Mutating a minibinder against a mandelate racemase family protein

A lone tryptophan sits in a helix at the binding site, among leucines, tyrosines and a few acidic side chains. It belongs to the target, a mandelate racemase/muconate lactonizing enzyme N-terminal domain-containing protein from unclassified Elusimicrobiota.

Target sequence: MLTDIKIKEIRVDFKEEKFRLPLKFGTGVIKYITLMTAKAVVENGRGKVAEGYGNILLSDIWGFPSTCLTHEERDKAMRQVGIAYANLVENHREISHPINIYLETKTELGGISESVSKKLNLKEEMPLLGALVCASPIDAALHDAFGKVNEISTYDGYGPKFMDKHLGYLLGQKYKGKYIANLQ

Starting minibinder, 67 residues: RSDLSERILASDAALFAIFDPVKSKKKLDEDDKEEILKIALKIFRDDDKNGYPVMGFSVVLALLEDR

Predicted starting complex, target first:
Amino acid sequence: MLTDIKIKEIRVDFKEEKFRLPLKFGTGVIKYITLMTAKAVVENGRGKVAEGYGNILLSDIWGFPSTCLTHEERDKAMRQVGIAYANLVENHREISHPINIYLETKTELGGISESVSKKLNLKEEMPLLGALVCASPIDAALHDAFGKVNEISTYDGYGPKFMDKHLGYLLGQKYKGKYIANLQ
Amino acid sequence: RSDLSERILASDAALFAIFDPVKSKKKLDEDDKEEILKIALKIFRDDDKNGYPVMGFSVVLALLEDR
């Protein structure tokens, strides 16, 4: 589709943030946390170029809970998974919708997580949820860039006009013929 | 002070709370998934109005698919 995107650049940045009021979350208290920011530069089939952004707090307490790994060990691992996924996505050459880009790149996320755990000699492997947290700002940046480059609201781009897959491919048969753009 | 960090914290807290049942790996029927997805979309649209989408939508779908 002419609205599909080619990825020109993915950048990620990390900044430590300290909260004024620590947030209790699950079994822990968040006093400070890494803010991960991603930028995506994309081009559509009409030759338009735009930038998109995504953010997440790299919550190890939520995504990588552990009784034996420190915050520093888990944060370092999560940053490295985020960087490795950013590199994978930046090297993605097929022109498609952001959901299709994710579907094609997600198959490598487990391997990225395992490779980082081995490189860092972690005694505990990052669960899939933790890896998904690390991937999330890059995915958000692609969706934001897709809306901007096609001059639409970000989440209006998930109907049959813009994508070839309905929710049935993602969530099951009840969603056959339904699109994200049709949900309130 | 970074107002961005406070907005991201509020959005992450709301999204993480919605996904606690998904994190527990409790089996979800399709009505549960639709309700979670609708709530997530509302949060994403609110974050989009503020210019900083917090969680990737494909990641939300992946969390729901894993059930």

All structures were predicted by computer, and all outcomes were judged from the modelled interface rather than measured. Each step was made on the best design so far and compared with it. Residues belong to the binder unless marked as the target's.

Step 1. L41F, in helix 2, left predicted affinity about the same and was not kept. Neither version could be placed reliably on the target, so the larger side chain had no contacts to interpret.

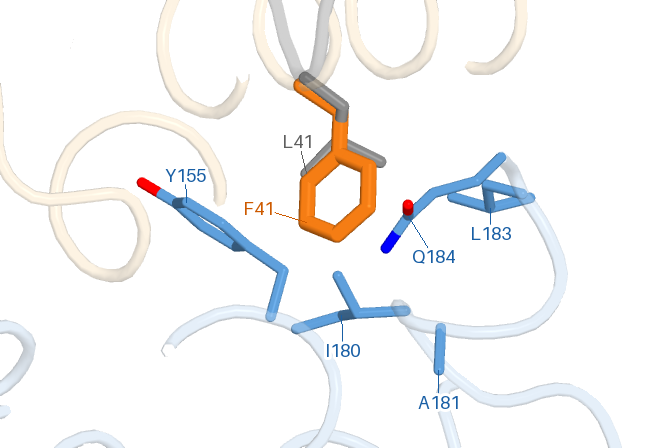
L41F near target Y155, I180 and L183, with the old side chain gray, the new one orange and target residues blue. Only one of the repeated predictions is pictured each time, with dashes for its possible hydrogen bonds; the text counts only contacts that most of the models share.

Step 2. L4F, I8V and D48H together came out ahead in the prediction and were kept. The binder now had a credible placement. In helix 1, F4 lay against target L35 and N55, and V8 against target L35 and L57. In helix 2, H48 hydrogen-bonded to target D144 and touched target T154 and Y155. Removing a negative charge beside that aspartate may have helped, but no mutation was tested alone.

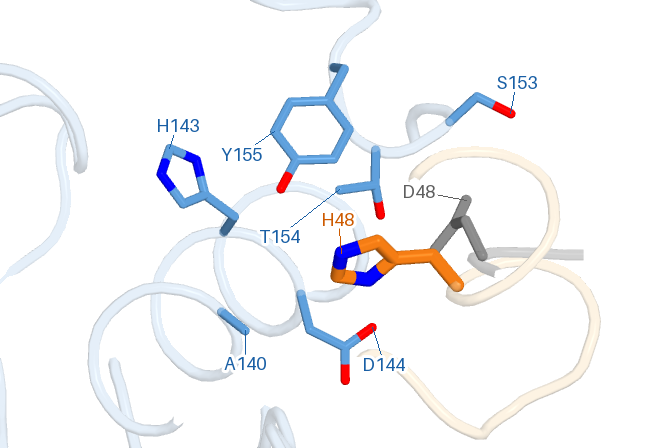
D48H beside target D144, T154 and Y155.

Step 3. With D12Q, predicted affinity increased greatly, and the mutation was carried forward. The helix 1 aspartate had hydrogen-bonded to the backbone of target L57. Glutamine kept that bond and also packed against target F25, I56 and L57, suggesting that a longer, neutral side chain suited this greasy patch. Elsewhere, D20 gained a hydrogen bond to target W62 and M55 reached target I56, while G56 lost its bond to target S136.

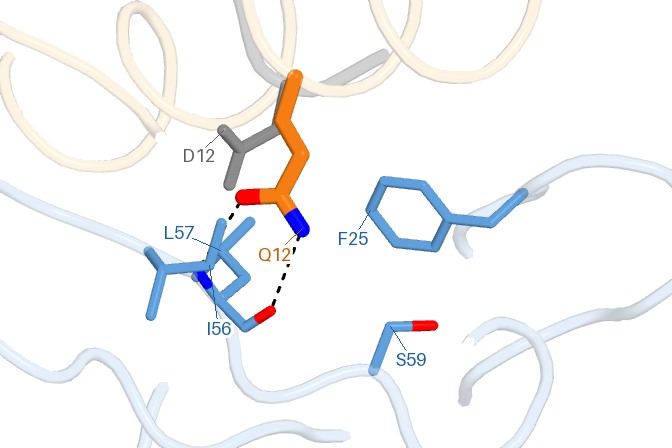
D12Q among target F25, I56 and L57.

Step 4. V54T was predicted to impair binding and was dropped. In the loop between helices 2 and 3, valine had only grazed target N55; threonine grazed target N55 and A140. G56 regained its backbone hydrogen bond to target S136, so the contacts did not explain the decline.

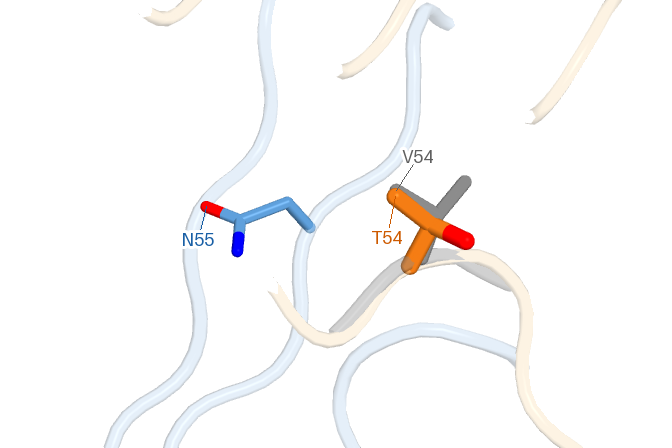
V54T next to target N55.

Step 5. M55K was expected to reduce affinity and was set aside. The loop methionine had paired backbone to backbone with target N55 and rested on target I56. Lysine traded both for a backbone hydrogen bond to target Y155, and D20 and K23 lost hold of target W62. Despite some new packing elsewhere, the charged residue appeared to unseat the loop and shift the binder.

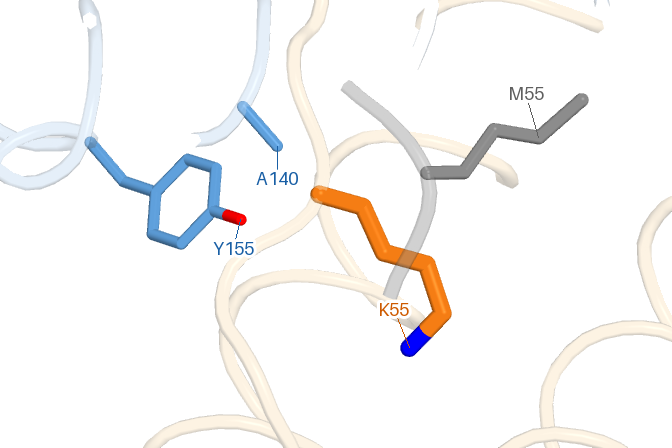
M55K near target A140 and Y155, with the old binder laid onto the new pose.

Step 6. The pair L41A and R45F came out behind in the prediction and was discarded. In helix 2, alanine gave up nearly all of leucine's packing against target Y155, I180 and L183. Phenylalanine met target T154, Y155, Y158 and I180 but lacked arginine's salt bridge to target D156. M55 also lost its contacts with target N55 and I56. Either mutation could have been responsible.

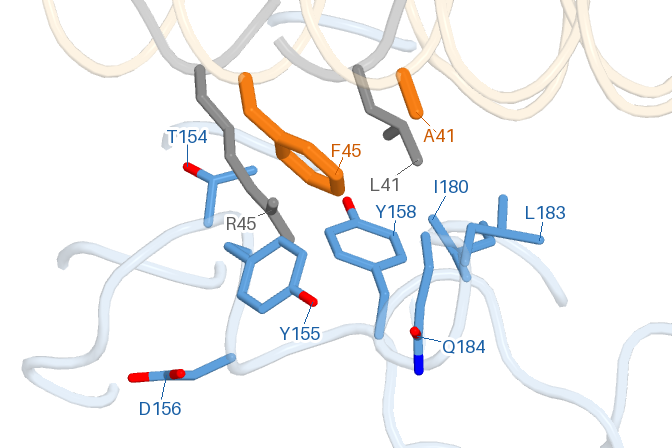
L41A and R45F facing target Y155, D156, I180 and L183.

Step 7. L9K with K38R made little difference to predicted binding, and neither was retained. Lysine kept leucine's contacts with target F19, L23 and L57, presumably through its hydrocarbon stem, but lost target F25. In helix 2, arginine only brushed target L183, where K38 had packed. A new salt bridge from E34 to target K178 may have offset these losses.

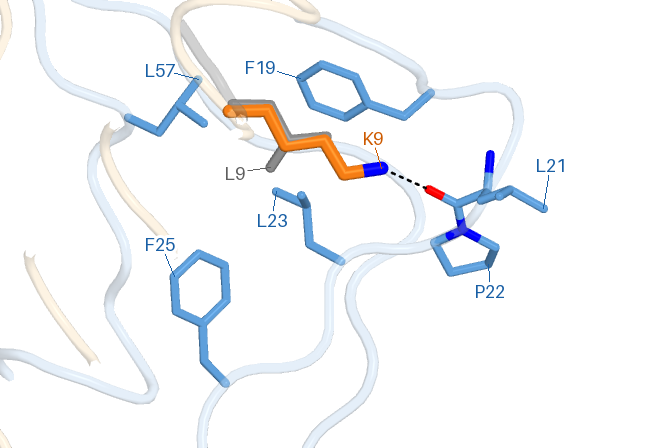
L9K beside target F19, L23, F25 and L57.

Step 8. L9A combined with V54T was predicted to improve binding, and both were kept. Alanine only skimmed target F19 and L57, and T54 remained marginal at target N55. Farther away, L37 gained target L167 and L64 gained target L171. Since V54T alone had fallen behind, the smaller residue at position 9 may have let the binder settle differently, though L9A was never tested alone.

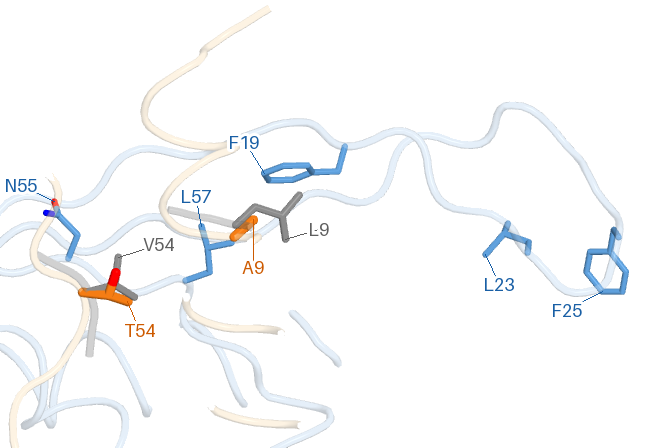
L9A and V54T with target F19, L23, N55 and L57.

Step 9. S58R, A62L and L63F gave what was expected to be a far weaker binder, and all were dropped. These helix 3 mutations added contacts: R58 formed a salt bridge with target D139, L62 reached target L128, and F63 reached target W62. However, backbone hydrogen bonds from position 58 to target Y102 and D139 disappeared, as did that from F57 to target D139. Arginine may have crowded the start of the helix, but its effect was not isolated.

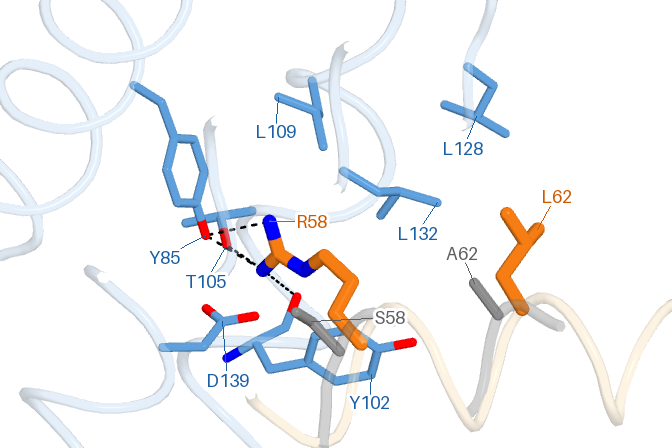
S58R and A62L among target Y102, L128, L132 and D139.

Step 10. Predicted affinity decreased with E30D and F57V, so neither was kept. In helix 2, D30 gained a salt bridge to target K174 but lost the backbone hydrogen bond to target Y175. V57 still met target H143, Y155 and I180 but fell short of target I99, which the aromatic ring had reached. A less well filled pocket was one possible cause.

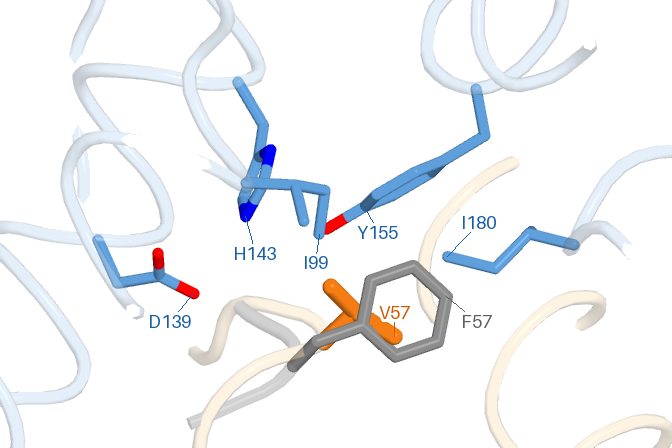
F57V surrounded by target I99, H143, Y155 and I180.

Step 11. S58P came out behind in the prediction, and serine stayed. Proline packed against target Y102, S136 and D139, but the backbone hydrogen bonds to target Y102 and D139 were gone. Proline has no amide hydrogen to donate, and the extra packing probably could not compensate. The same bonds had been lost with arginine.

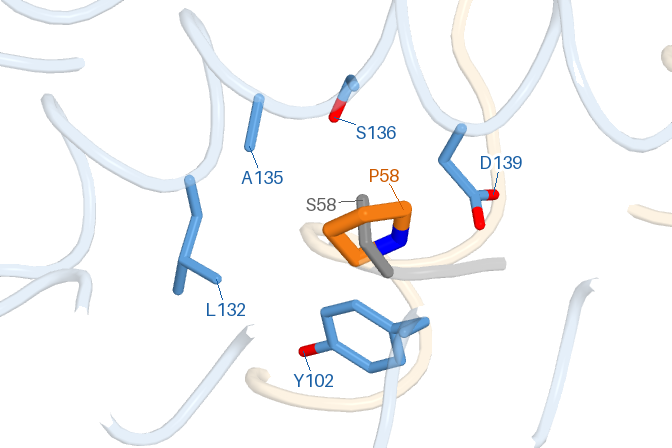
S58P near target Y102, S136 and D139.

Step 12. P53I was expected to reduce affinity sharply and was rejected. The loop proline had rested on target Y53 and D144 and hydrogen-bonded through its backbone to target N55. Isoleucine met target A140 and D144 but lost target Y53 and part of that bonding. M55 also left target I56 and F57 left target Y155, suggesting that proline's rigid ring organized the whole segment.

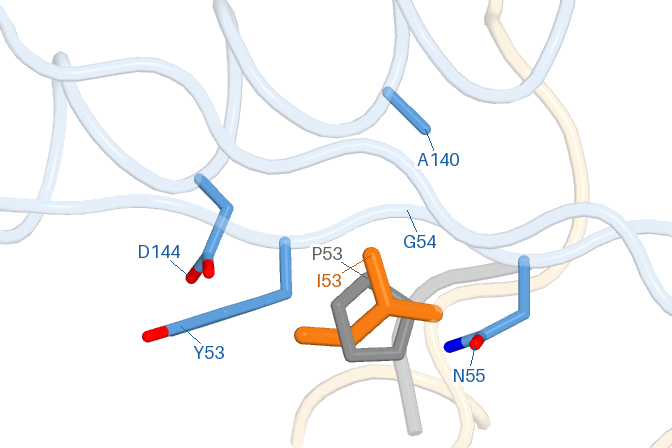
P53I with target Y53, N55, A140 and D144.

Step 13. A9L, K33H and L37I were predicted to impair binding severely and were not carried forward. The restored L9 packed against target F19 and L57, and H33 in helix 2 hydrogen-bonded to target Y175. Nearby, I37 kept target L183 but lost target L167. D20, F57 and L61 lost contacts with target W62, I99 and Y102, respectively. These scattered losses could not be assigned to one mutation.

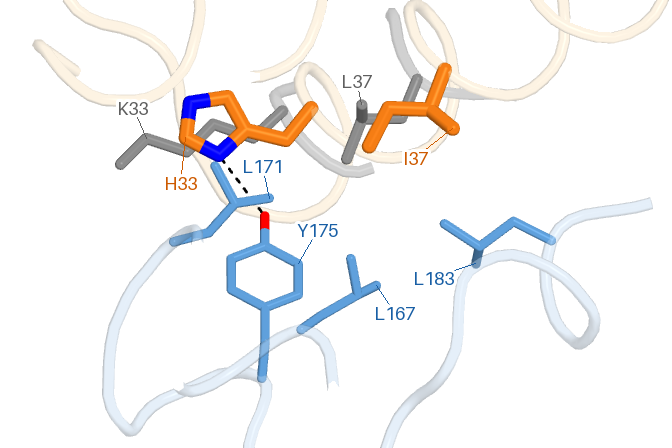
L37I and K33H near target L167, Y175 and L183.

Step 14. With L37I and S58P, predicted affinity decreased steeply, and both were dropped. Proline again forfeited the backbone bonds to target Y102 and D139, I37 missed target L167, and L64 left target L171. The decline exceeded that of S58P alone, implying an added cost from isoleucine, whose branching near the backbone may fit this helix less well.

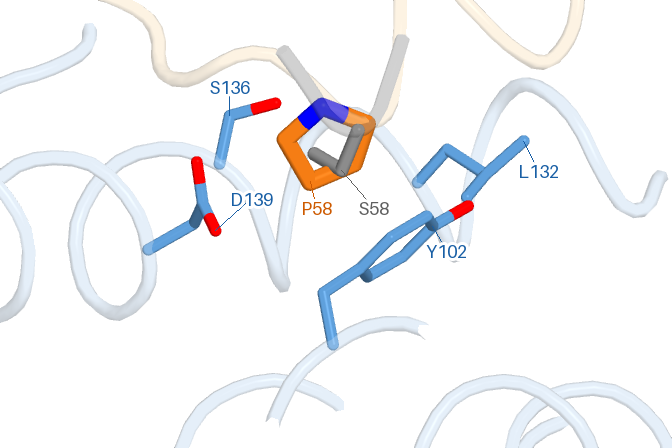
S58P beside target Y102, L132, S136 and D139.

Step 15. A62Y was expected to enhance affinity and was kept. Alanine had touched only target L132, whereas tyrosine spread from helix 3 across target L128, L129 and L132. Its broad ring probably covered this hydrophobic surface more fully. S58 gained a hydrogen bond to the backbone of target L132 and V59 reached target V133, although L37 lost target L167.

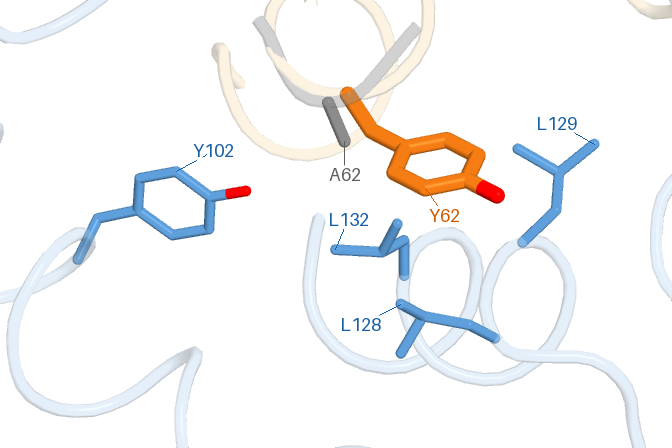
A62Y against target L128, L129 and L132.

Step 16. K38W plus R45N came out far behind in the prediction, and neither was kept. Tryptophan met target Q184 in place of target L183. Asparagine hydrogen-bonded to target S153 but lost arginine's salt bridge to target D156 and its bond to the backbone of target Y155. That bridge had also vanished in step 6, which suggested it mattered, though R45 was never mutated alone.

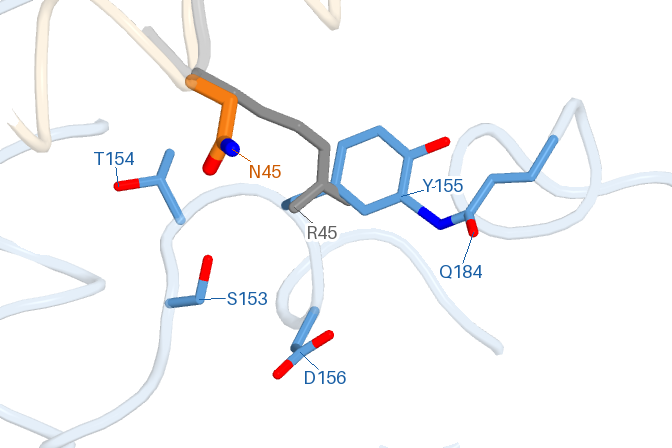
R45N near target S153, Y155 and D156.

The best design overall came from step 15 and carried L4F, I8V, L9A, D12Q, D48H, V54T and A62Y. It had a confidently modelled interface and was expected to be a far stronger binder than the start.

Final sequence: RSDFSERVAASQAALFAIFDPVKSKKKLDEDDKEEILKIALKIFRDDHKNGYPTMGFSVVLYLLEDR

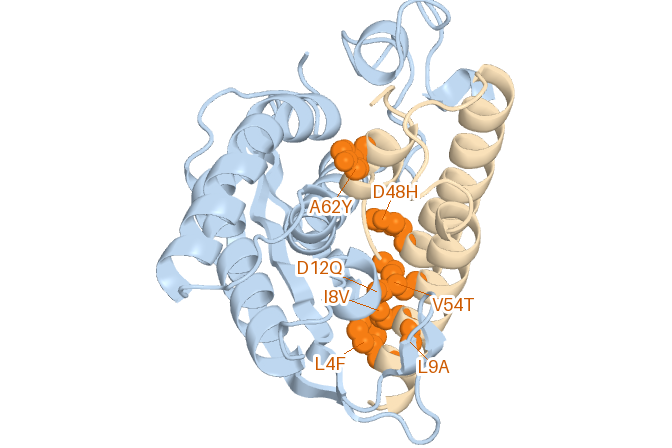
The final complex, with the target pale blue, the binder pale orange and side chains that differ from the start as orange spheres.

Against this target, the predictions most clearly favored neutral glutamine at position 12, bonding to the backbone of target L57 while packing beside it, and tyrosine at 62, covering the target's leucine patch. They favored rigid P53 and hydrophobic M55 along the target strand at N55, and a small serine at 58 with its backbone free to bond to target Y102 and D139.

With less certainty, because the mutations came in groups, they favored aromatic side chains at 4 and 57, valine at 8, alanine at 9, leucines at 37 and 41, histidine at 48 beside target D144, and arginine at 45 opposite target D156. They disfavored aspartate at 12, lysine at 55, isoleucine at 53 and probably 37, and proline or possibly a bulky residue at 58. Added packing tended not to pay when it displaced the backbone hydrogen bonds of positions 53 to 58.